Shaping a Minibinder Against a Weissella Polyketide Cyclase Family Protein

A tryptophan stands at one end of the binding site, beside a helical stretch rich in isoleucine and bordered by lysines and arginines. The target is a Weissella protein of the polyketide cyclase/dehydrase and lipid transport family, possibly a single domain of it. All structures and binding effects described here were predicted by a model, and none is an experimental finding.

Target sequence: MGPELFTNKIEISASEVTISEVLLNLKNILMWDREITDMRELDEKRFMVLRNRKSLNTREFISVMQINNQINYVSTRGKVEYVVIWTMDKIDYGRTRLTQTLHLKKKNKWVPISQIIRPIVQAAFVKNLRALKQFCEMEHVGQ

Starting binder, 65 residues: MEKVIRYPIKDVYKLLKELIKDSKNKDEIMEFFKKAFKEREKKGKEYFDDEELMEFVREFMDKED

A model of the two together, with the target as the first chain:
């Protein structure tokens, strides 16, 4: 695994199960990732994702896998390949701390440039986290 | 209040030098940034905003394809 670019944390008023179900179903990304302009299912586990010009990758494949008690989003076929590791810690009844950690893939020639734009990329991911929180909490409140 | 992050050119240059000092593409990356810095200095600008910096970086990444 390559270097960590950043880590973000957010508190969500939803159970770990609810959050996991949202993250494991990649179709949900359209509901909370503000940068995505289009998605196309490639197969059961992979989606092609198009993003706006402010994104780290304007085109990439995203897949999801669960390893033990963490969920990984793996980005491939973009200029900057990365893995987002999602981990959860229960705070109390129906409240979860979600941690989002982005690692660049090893030996990516764009690593130095990614570090320069890290604050911009991290801020975009924070905005997505806030949207994810709202989506999870709206679904939890029993829409 | 709108959050507009400004990146002083001096700070971007210092950070770039440190981040790429061992990179295979060091000279190419530095030349690209130097050209962009000179163009901005001609206009009297001393910073990138976040949109300008992302477009600048994207142009460089596109040229390497």
């Amino acid at each position: 695994m390559g270097p960590e670019l950043f880590t973000n944390k957010i508190e969500i008023s939803a159970s770990e199960v609810t959050i996991s179900e949202v993250l494991l179903n990649l179709k949900n990304i359209l509901m909370w990732d503000r940068e995505i302009t289009d998605m196309r299912e490639l197969d059961e586990k992979r989606f092609m994702v198009l993003r706006n010009r402010k994104s780290l990758n304007t085109r990439e494949f995203i897949s999801v896998m669960q390893i033990n008690n963490q969920i990984n989003y793996v980005s491939t076929r973009g200029k900057v390949e990365y893995v987002v590791i999602w981990t959860m810690d229960k705070i109390d009844y129906g409240r979860t701390r979600l941690t989002q950690t982005l690692h660049l893939k090893k030996k990516n020639k764009w690593v130095p440039i990614s570090q320069i734009i890290r604050p911009i990329v991290q801020a975009a991911f924070v905005k997505n986290l806030r949207a994810l929180k709202q989506f999870c909490e709206m679904e939890h409140v029993g829409q | 209040m709108e959050k507009v992050i400004r990146y002083p050119i001096k700070d971007v240059y210092k950070l770039l030098k440190e981040l790429i000092k061992d990179s295979k593409n060091k000279d190419e990356i530095m030349e690209f940034f130097k050209k962009a810095f000179k163009e901005r200095e001609k206009k009297g600008k001393e910073y990138f905003d976040d949109e300008e910096l992302m477009e600048f970086v994207r142009e460089f990444m596109d040229k390497e394809d």

The binder met the target mainly through its first and third helices. Each variant was made from, and compared with, the parent sequence, meaning the best design up to that point. Replacements always refer to binder residues.

The first variant combined Leu53→Asn and Met61→Lys, both in the third helix. Leu53 had rested on target Ile117 and Ile120, while Met61 lay against target Trp110 and Lys79, with a backbone hydrogen bond to the latter. The variant came out behind in the prediction and could not be placed reliably on the target. An amide beside isoleucines or a positive charge beside Lys79 could have been responsible.

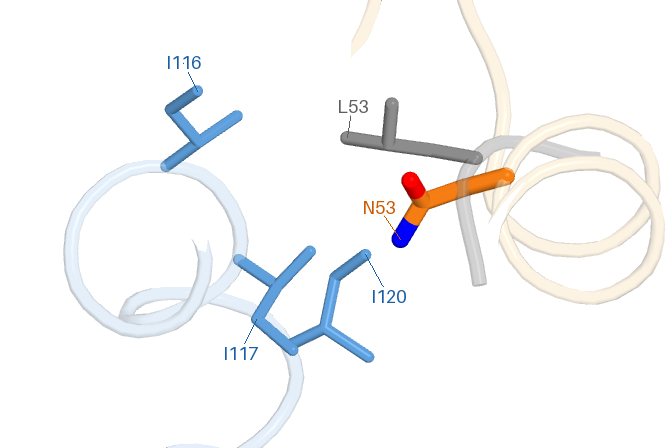
Leu53→Asn near target Ile116, Ile117 and Ile120, with the variant overlaid on the earlier pose (old side chain gray, new one orange, target residues blue). Only one of the repeated predictions is pictured each time, with dashes for its possible hydrogen bonds; some don't hold up in repeat predictions, and the text doesn't count them.

Ile20→Trp and Leu53→Phe enlarged a first-helix residue that touched target Pro112 and the leucine on target Ile117 and Ile120. Predicted binding was about the same, so the parent sequence stayed. Trp20 met target Ile113, and Phe53 added target Ile116, but binder Val57 lost touch with target Ile117. The surface apparently accommodated aromatic rings without rewarding them.

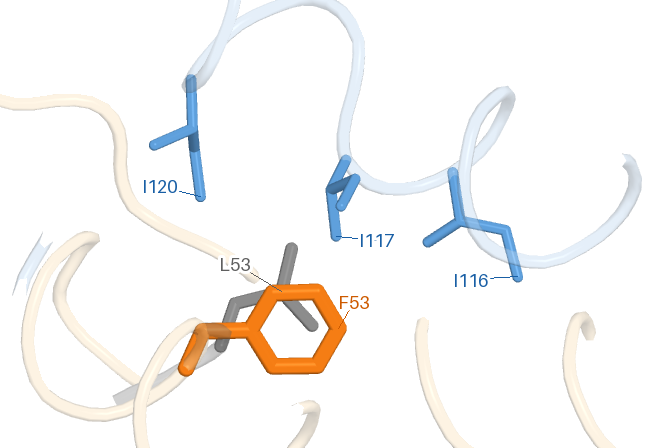
Leu53→Phe beside target Ile116, Ile117 and Ile120.

Asp50→Leu and Glu55→Gln removed acidic groups from the third helix. Asp50 had leaned on target Ile120, and Glu55 had formed a salt bridge with target Arg53. By the model, this variant was less likely to bind, and its position was uncertain. Glutamine cannot preserve an ion pair, although a poor fit of leucine was also possible.

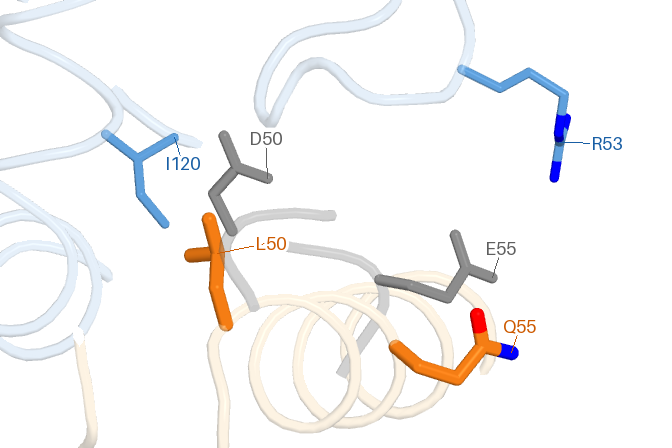
Asp50→Leu and Glu55→Gln with target Arg53 and Ile120.

Met54→Glu and Val57→Trp altered the middle of that helix, where Met54 covered target Ile117 and Ile120 and Val57 touched target Ile113 and Ile117. The result was a poorer predicted binder with no dependable pose. Burying a carboxylate among isoleucines is costly, and tryptophan may have been too large for the space valine had filled.

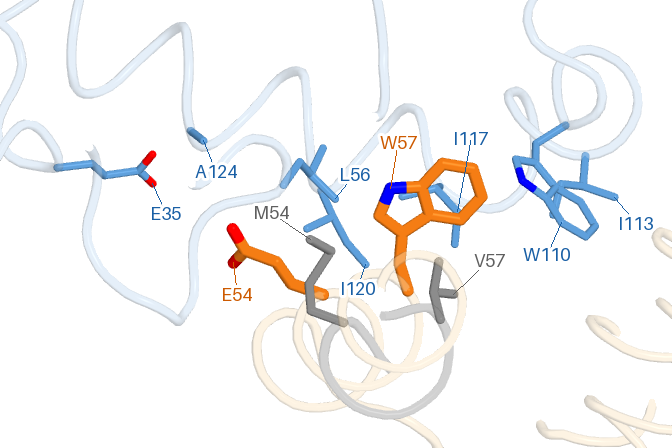
Val57→Trp and Met54→Glu amid target residues including Trp110, Ile113, Ile117 and Ile120.

Another variant carried Tyr7→Asn, Ile20→Gln and Asp65→Asn. Tyr7, in a loop, had grazed target Pro119 and Ile120, Ile20 had touched target Pro112, and the terminal Asp65 had paired with target Lys79. It came out level in the prediction and was not kept. Asn7 and Asn65 only brushed the target, Gln20 made no lasting contact, and binder Leu53 gained target Ile116. The contacts given up were probably peripheral.

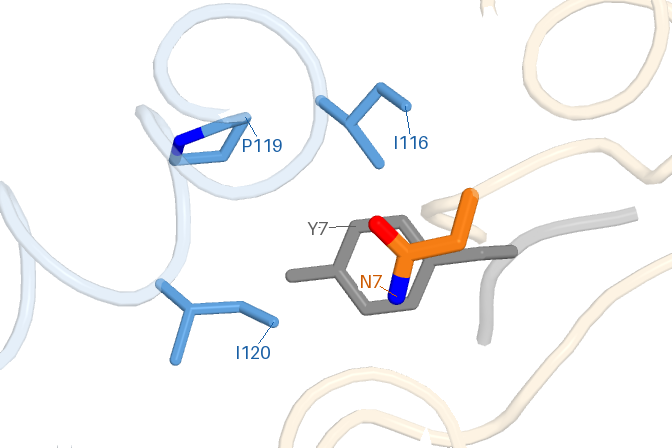
Tyr7→Asn near target Ile116, Pro119 and Ile120.

Ser23→Val, Arg58→Phe and Asp65→Ser came next. Ser23 had no persistent target contact, Arg58 had touched target Thr58 and donated hydrogen bonds to the backbone of target Arg53 and Ser55, and Asp65 had paired with target Lys79. The model found this variant about as likely to bind, leaving the parent sequence in place. In a shifted pose, Val23 reached target Pro112 and Phe58 settled against target Leu56, Val80 and Ile117. New nonpolar packing may have offset the lost polar bonds.

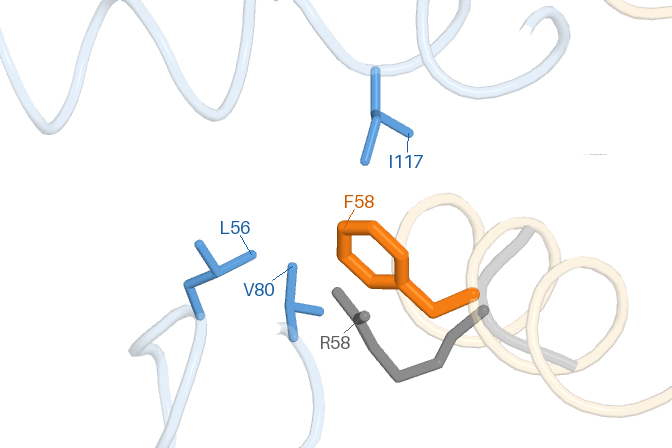
Arg58→Phe with target Leu56, Val80 and Ile117, the old binder overlaid on the new pose.

Tyr7→Phe and Glu51→Asp were conservative replacements of the ring that skimmed target Pro119 and Ile120 and the third-helix acid that lay against target Lys54. This variant came out ahead in the prediction and became the parent sequence. Phe7 now sat firmly on Pro119 and Ile120, Asp51 formed a salt bridge with Lys54, and binder Glu2 paired with target Lys127. Losing the hydroxyl may have let the ring settle on a nonpolar patch, while the shorter acid may have positioned its charge better. Their contributions were not separated.

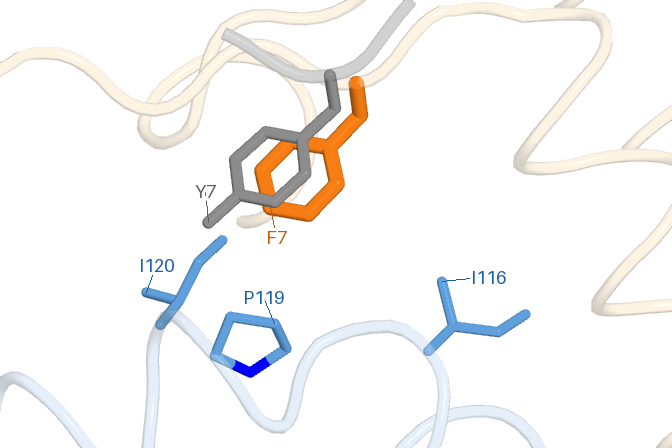
Tyr7→Phe beside target Ile116, Pro119 and Ile120.

Asp22→Trp, Asp50→Val and Leu53→Gly were then made together. Asp22, in the first helix, had no regular target contact, whereas Asp50 touched target Ile120 and Leu53 touched target Ile117 and Ile120. The variant was a far better predicted binder and took over as the parent sequence. The pose shifted, placing Trp22 on target Ile113 and Val50 on target Ala123 and Ala124, with Gly53 scarcely reaching Ile120. Binder Glu2 left target Lys127 and, along with binder Lys3, engaged target Arg130. Removing the leucine side chain may have let the helix reseat, with valine suiting the shallow alanine surface, but no single replacement could be credited.

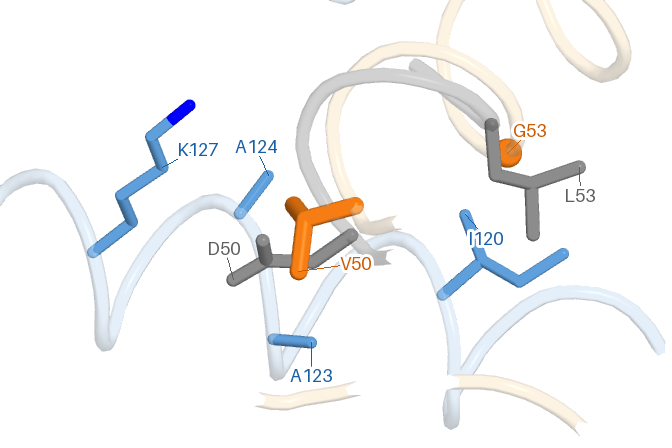
Asp50→Val and Leu53→Gly near target Ile120, Ala123, Ala124 and Lys127, the old binder overlaid on the new pose.

Asp51→Glu and Phe60→Tyr changed an acid that now bridged target Lys54 and Lys127 and a third-helix ring resting on target Ile113. The variant fell far behind in the prediction, with no trustworthy placement. Glutamate had been tolerated in the starting binder but might have been too long for the shifted pose. Alternatively, the tyrosine hydroxyl may have lacked a partner beside isoleucine.

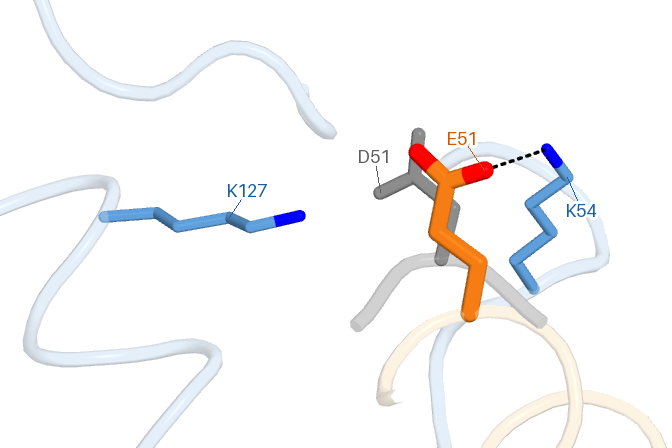
Asp51→Glu with target Lys54 and Lys127.

Glu2→Asp, Leu19→Met and Glu64→Met spanned the interface. Glu2 had paired with target Arg130, Leu19 had nestled among target Ile113, Ile116 and Ile117, and Glu64 had lain against target Trp110. By the model, the variant was much less likely to bind, and no clear pose emerged. Aspartate may have fallen short of the arginine, or flexible methionine may have filled the leucine's place poorly.

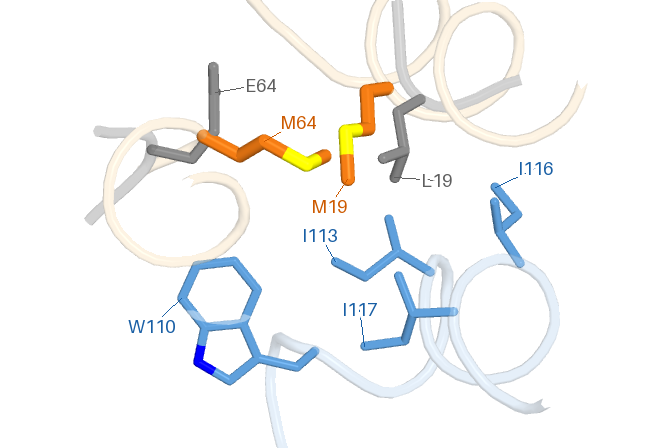
Leu19→Met and Glu64→Met with target Trp110, Ile113, Ile116 and Ile117, the variant overlaid on the earlier pose.

Leu15→Lys and Glu64→Gln replaced a first-helix leucine on target Ile116 and Ile120 and the acid beside target Trp110. This was a much poorer predicted binder. Gln64 still touched Trp110, but Lys15 made no sustained target contact. Loss of nonpolar cover over the isoleucines was a plausible cause, though removing a negative charge near a basic target surface could also have mattered.

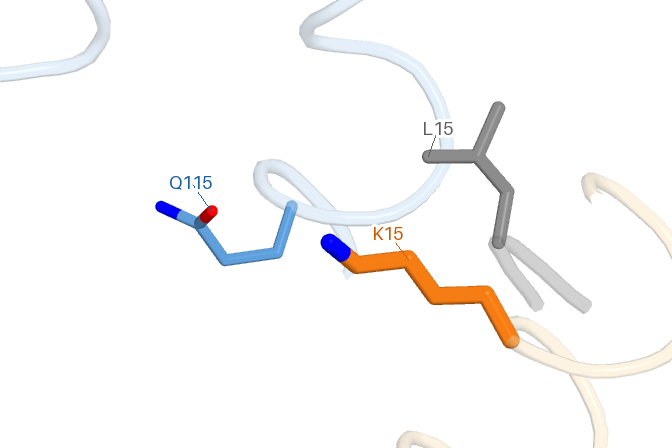
Leu15→Lys near target Gln115, the old binder overlaid on the new pose.

Ile5→Leu and Trp22→Asp changed a loop residue lying on target Ala123 and Val126 and the tryptophan on target Ile113. The variant was far inferior by the score, and the model could not settle its position. Restoring aspartate removed a broad nonpolar surface, while leucine branches differently from isoleucine. Either might have loosened the fit.

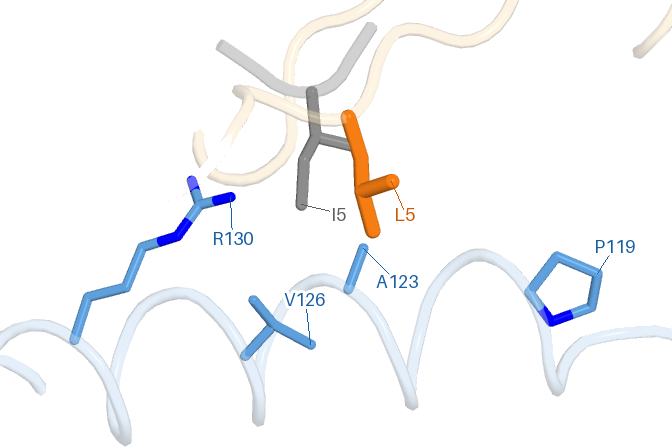
Ile5→Leu with target Pro119, Ala123, Val126 and Arg130, the variant overlaid on the earlier pose.

Val50→Ile and Met61→Asn affected opposite ends of the third helix's contact face, with Val50 on target Ala123 and Ala124 and Met61 on target Lys79 and Trp110. The prediction put this variant well behind and gave no reliable arrangement. The extra carbon of isoleucine may have crowded the alanines, or short, polar asparagine may have failed to cover the tryptophan.

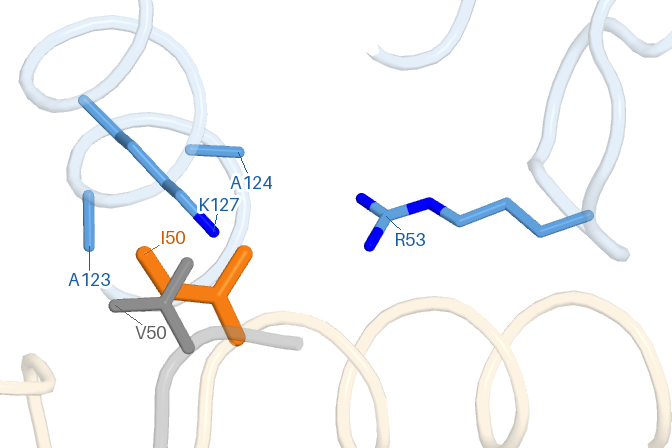
Val50→Ile with target Arg53, Ala123, Ala124 and Lys127.

Leu15→Ile and Asp27→Lys paired a change on target Ile116 and Ile120 with one in the second helix, where Asp27 had no stable target contact. The variant was more likely to bind, by the model, and was adopted as the parent sequence. Ile15 retained only Ile120, and Lys27 stayed clear of the target. Binder Phe56 gained target Ile120, binder Arg58 gained a hydrogen bond to the backbone of target Asn52, and binder Trp22 left target Ile113. A subtle repacking was possible, but the contacts did not clearly explain the gain.

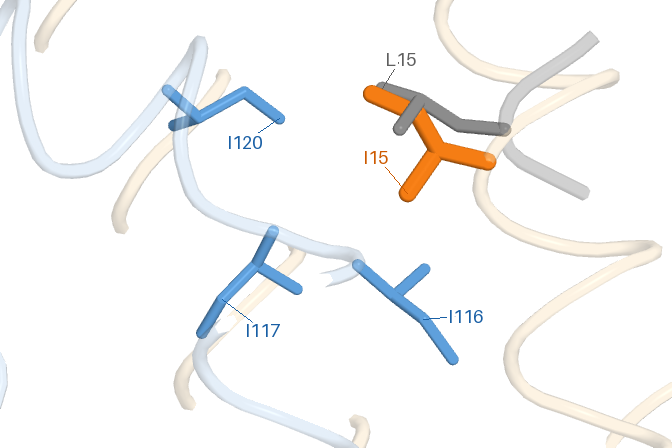
Leu15→Ile beside target Ile116, Ile117 and Ile120.

Glu59→Ser and Glu64→Met removed third-helix acids that had, respectively, paired with target Arg53 and flanked target Trp110. A far poorer predicted binder resulted, with its placement in doubt. Serine could not maintain the salt bridge. Every variant that neutralized Glu64 fared badly, suggesting a role for its charge, although each carried other replacements.

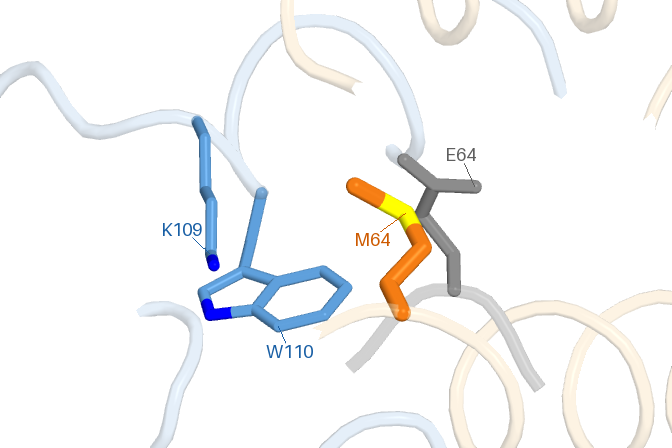
Glu64→Met with target Lys109 and Trp110.

Phe7→His and Met61→Phe altered the ring on target Pro119, Ile120 and Ala123 and the methionine against target Lys79 and Trp110. The variant came out far behind in the prediction and lacked a convincing pose. Histidine is polar for such a patch, and rigid phenylalanine may not have adapted to the space methionine occupied.

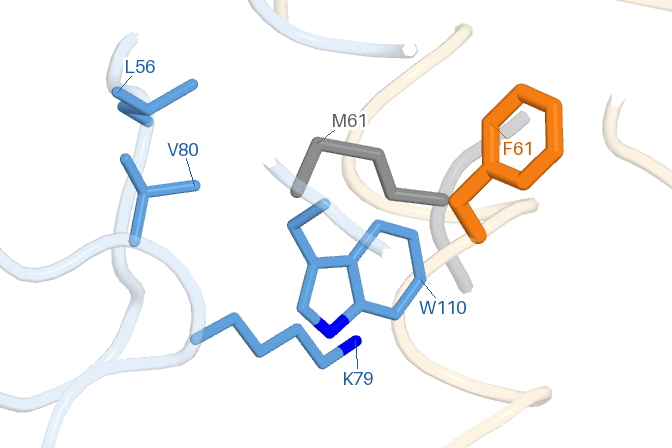
Met61→Phe with target Leu56, Lys79, Val80 and Trp110, the variant overlaid on the earlier pose.

The best design therefore carried Tyr7→Phe, Leu15→Ile, Asp22→Trp, Asp27→Lys, Asp50→Val, Glu51→Asp and Leu53→Gly. It was a far better predicted binder than the starting sequence, and its interface was modelled with confidence.

Final binder: MEKVIRFPIKDVYKILKELIKWSKNKKEIMEFFKKAFKEREKKGKEYFDVDEGMEFVREFMDKED

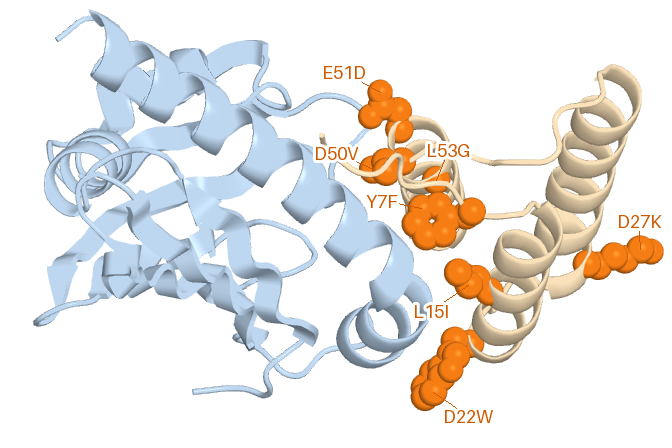
The final complex, with the target pale blue, the binder pale orange and side chains that differ from the start shown as orange spheres.

For this target, the predictions favored closely fitted nonpolar side chains over Ile113, Ile116, Ile117 and Ile120, supplied by binder Phe7, Ile15, Leu19, Met54, Phe56, Val57 and Phe60. They favored compact, branched Ile5 and Val50 by the target's alanines, alongside glycine at binder position 53 and Trp22 on target Pro112. Flexible Met61 suited target Trp110 and Lys79.

Around this core, the predictions favored acids facing the basic rim: binder Glu2 at target Arg130, binder Asp51 at target Lys54 and Lys127, and binder Glu59 and Asp62 at target Arg53, with binder Glu64 beside target Trp110. Binder Arg58 hydrogen-bonded to the neighboring target loop, though a variant with phenylalanine there had been tolerated earlier. The changes to avoid were charges within the isoleucine patch, extra bulk at binder positions 50 and 57, replacement of Met61, and loss of the acids at binder positions 59 and 64. Because replacements were always made in groups, these preferences remain inferences from combined effects.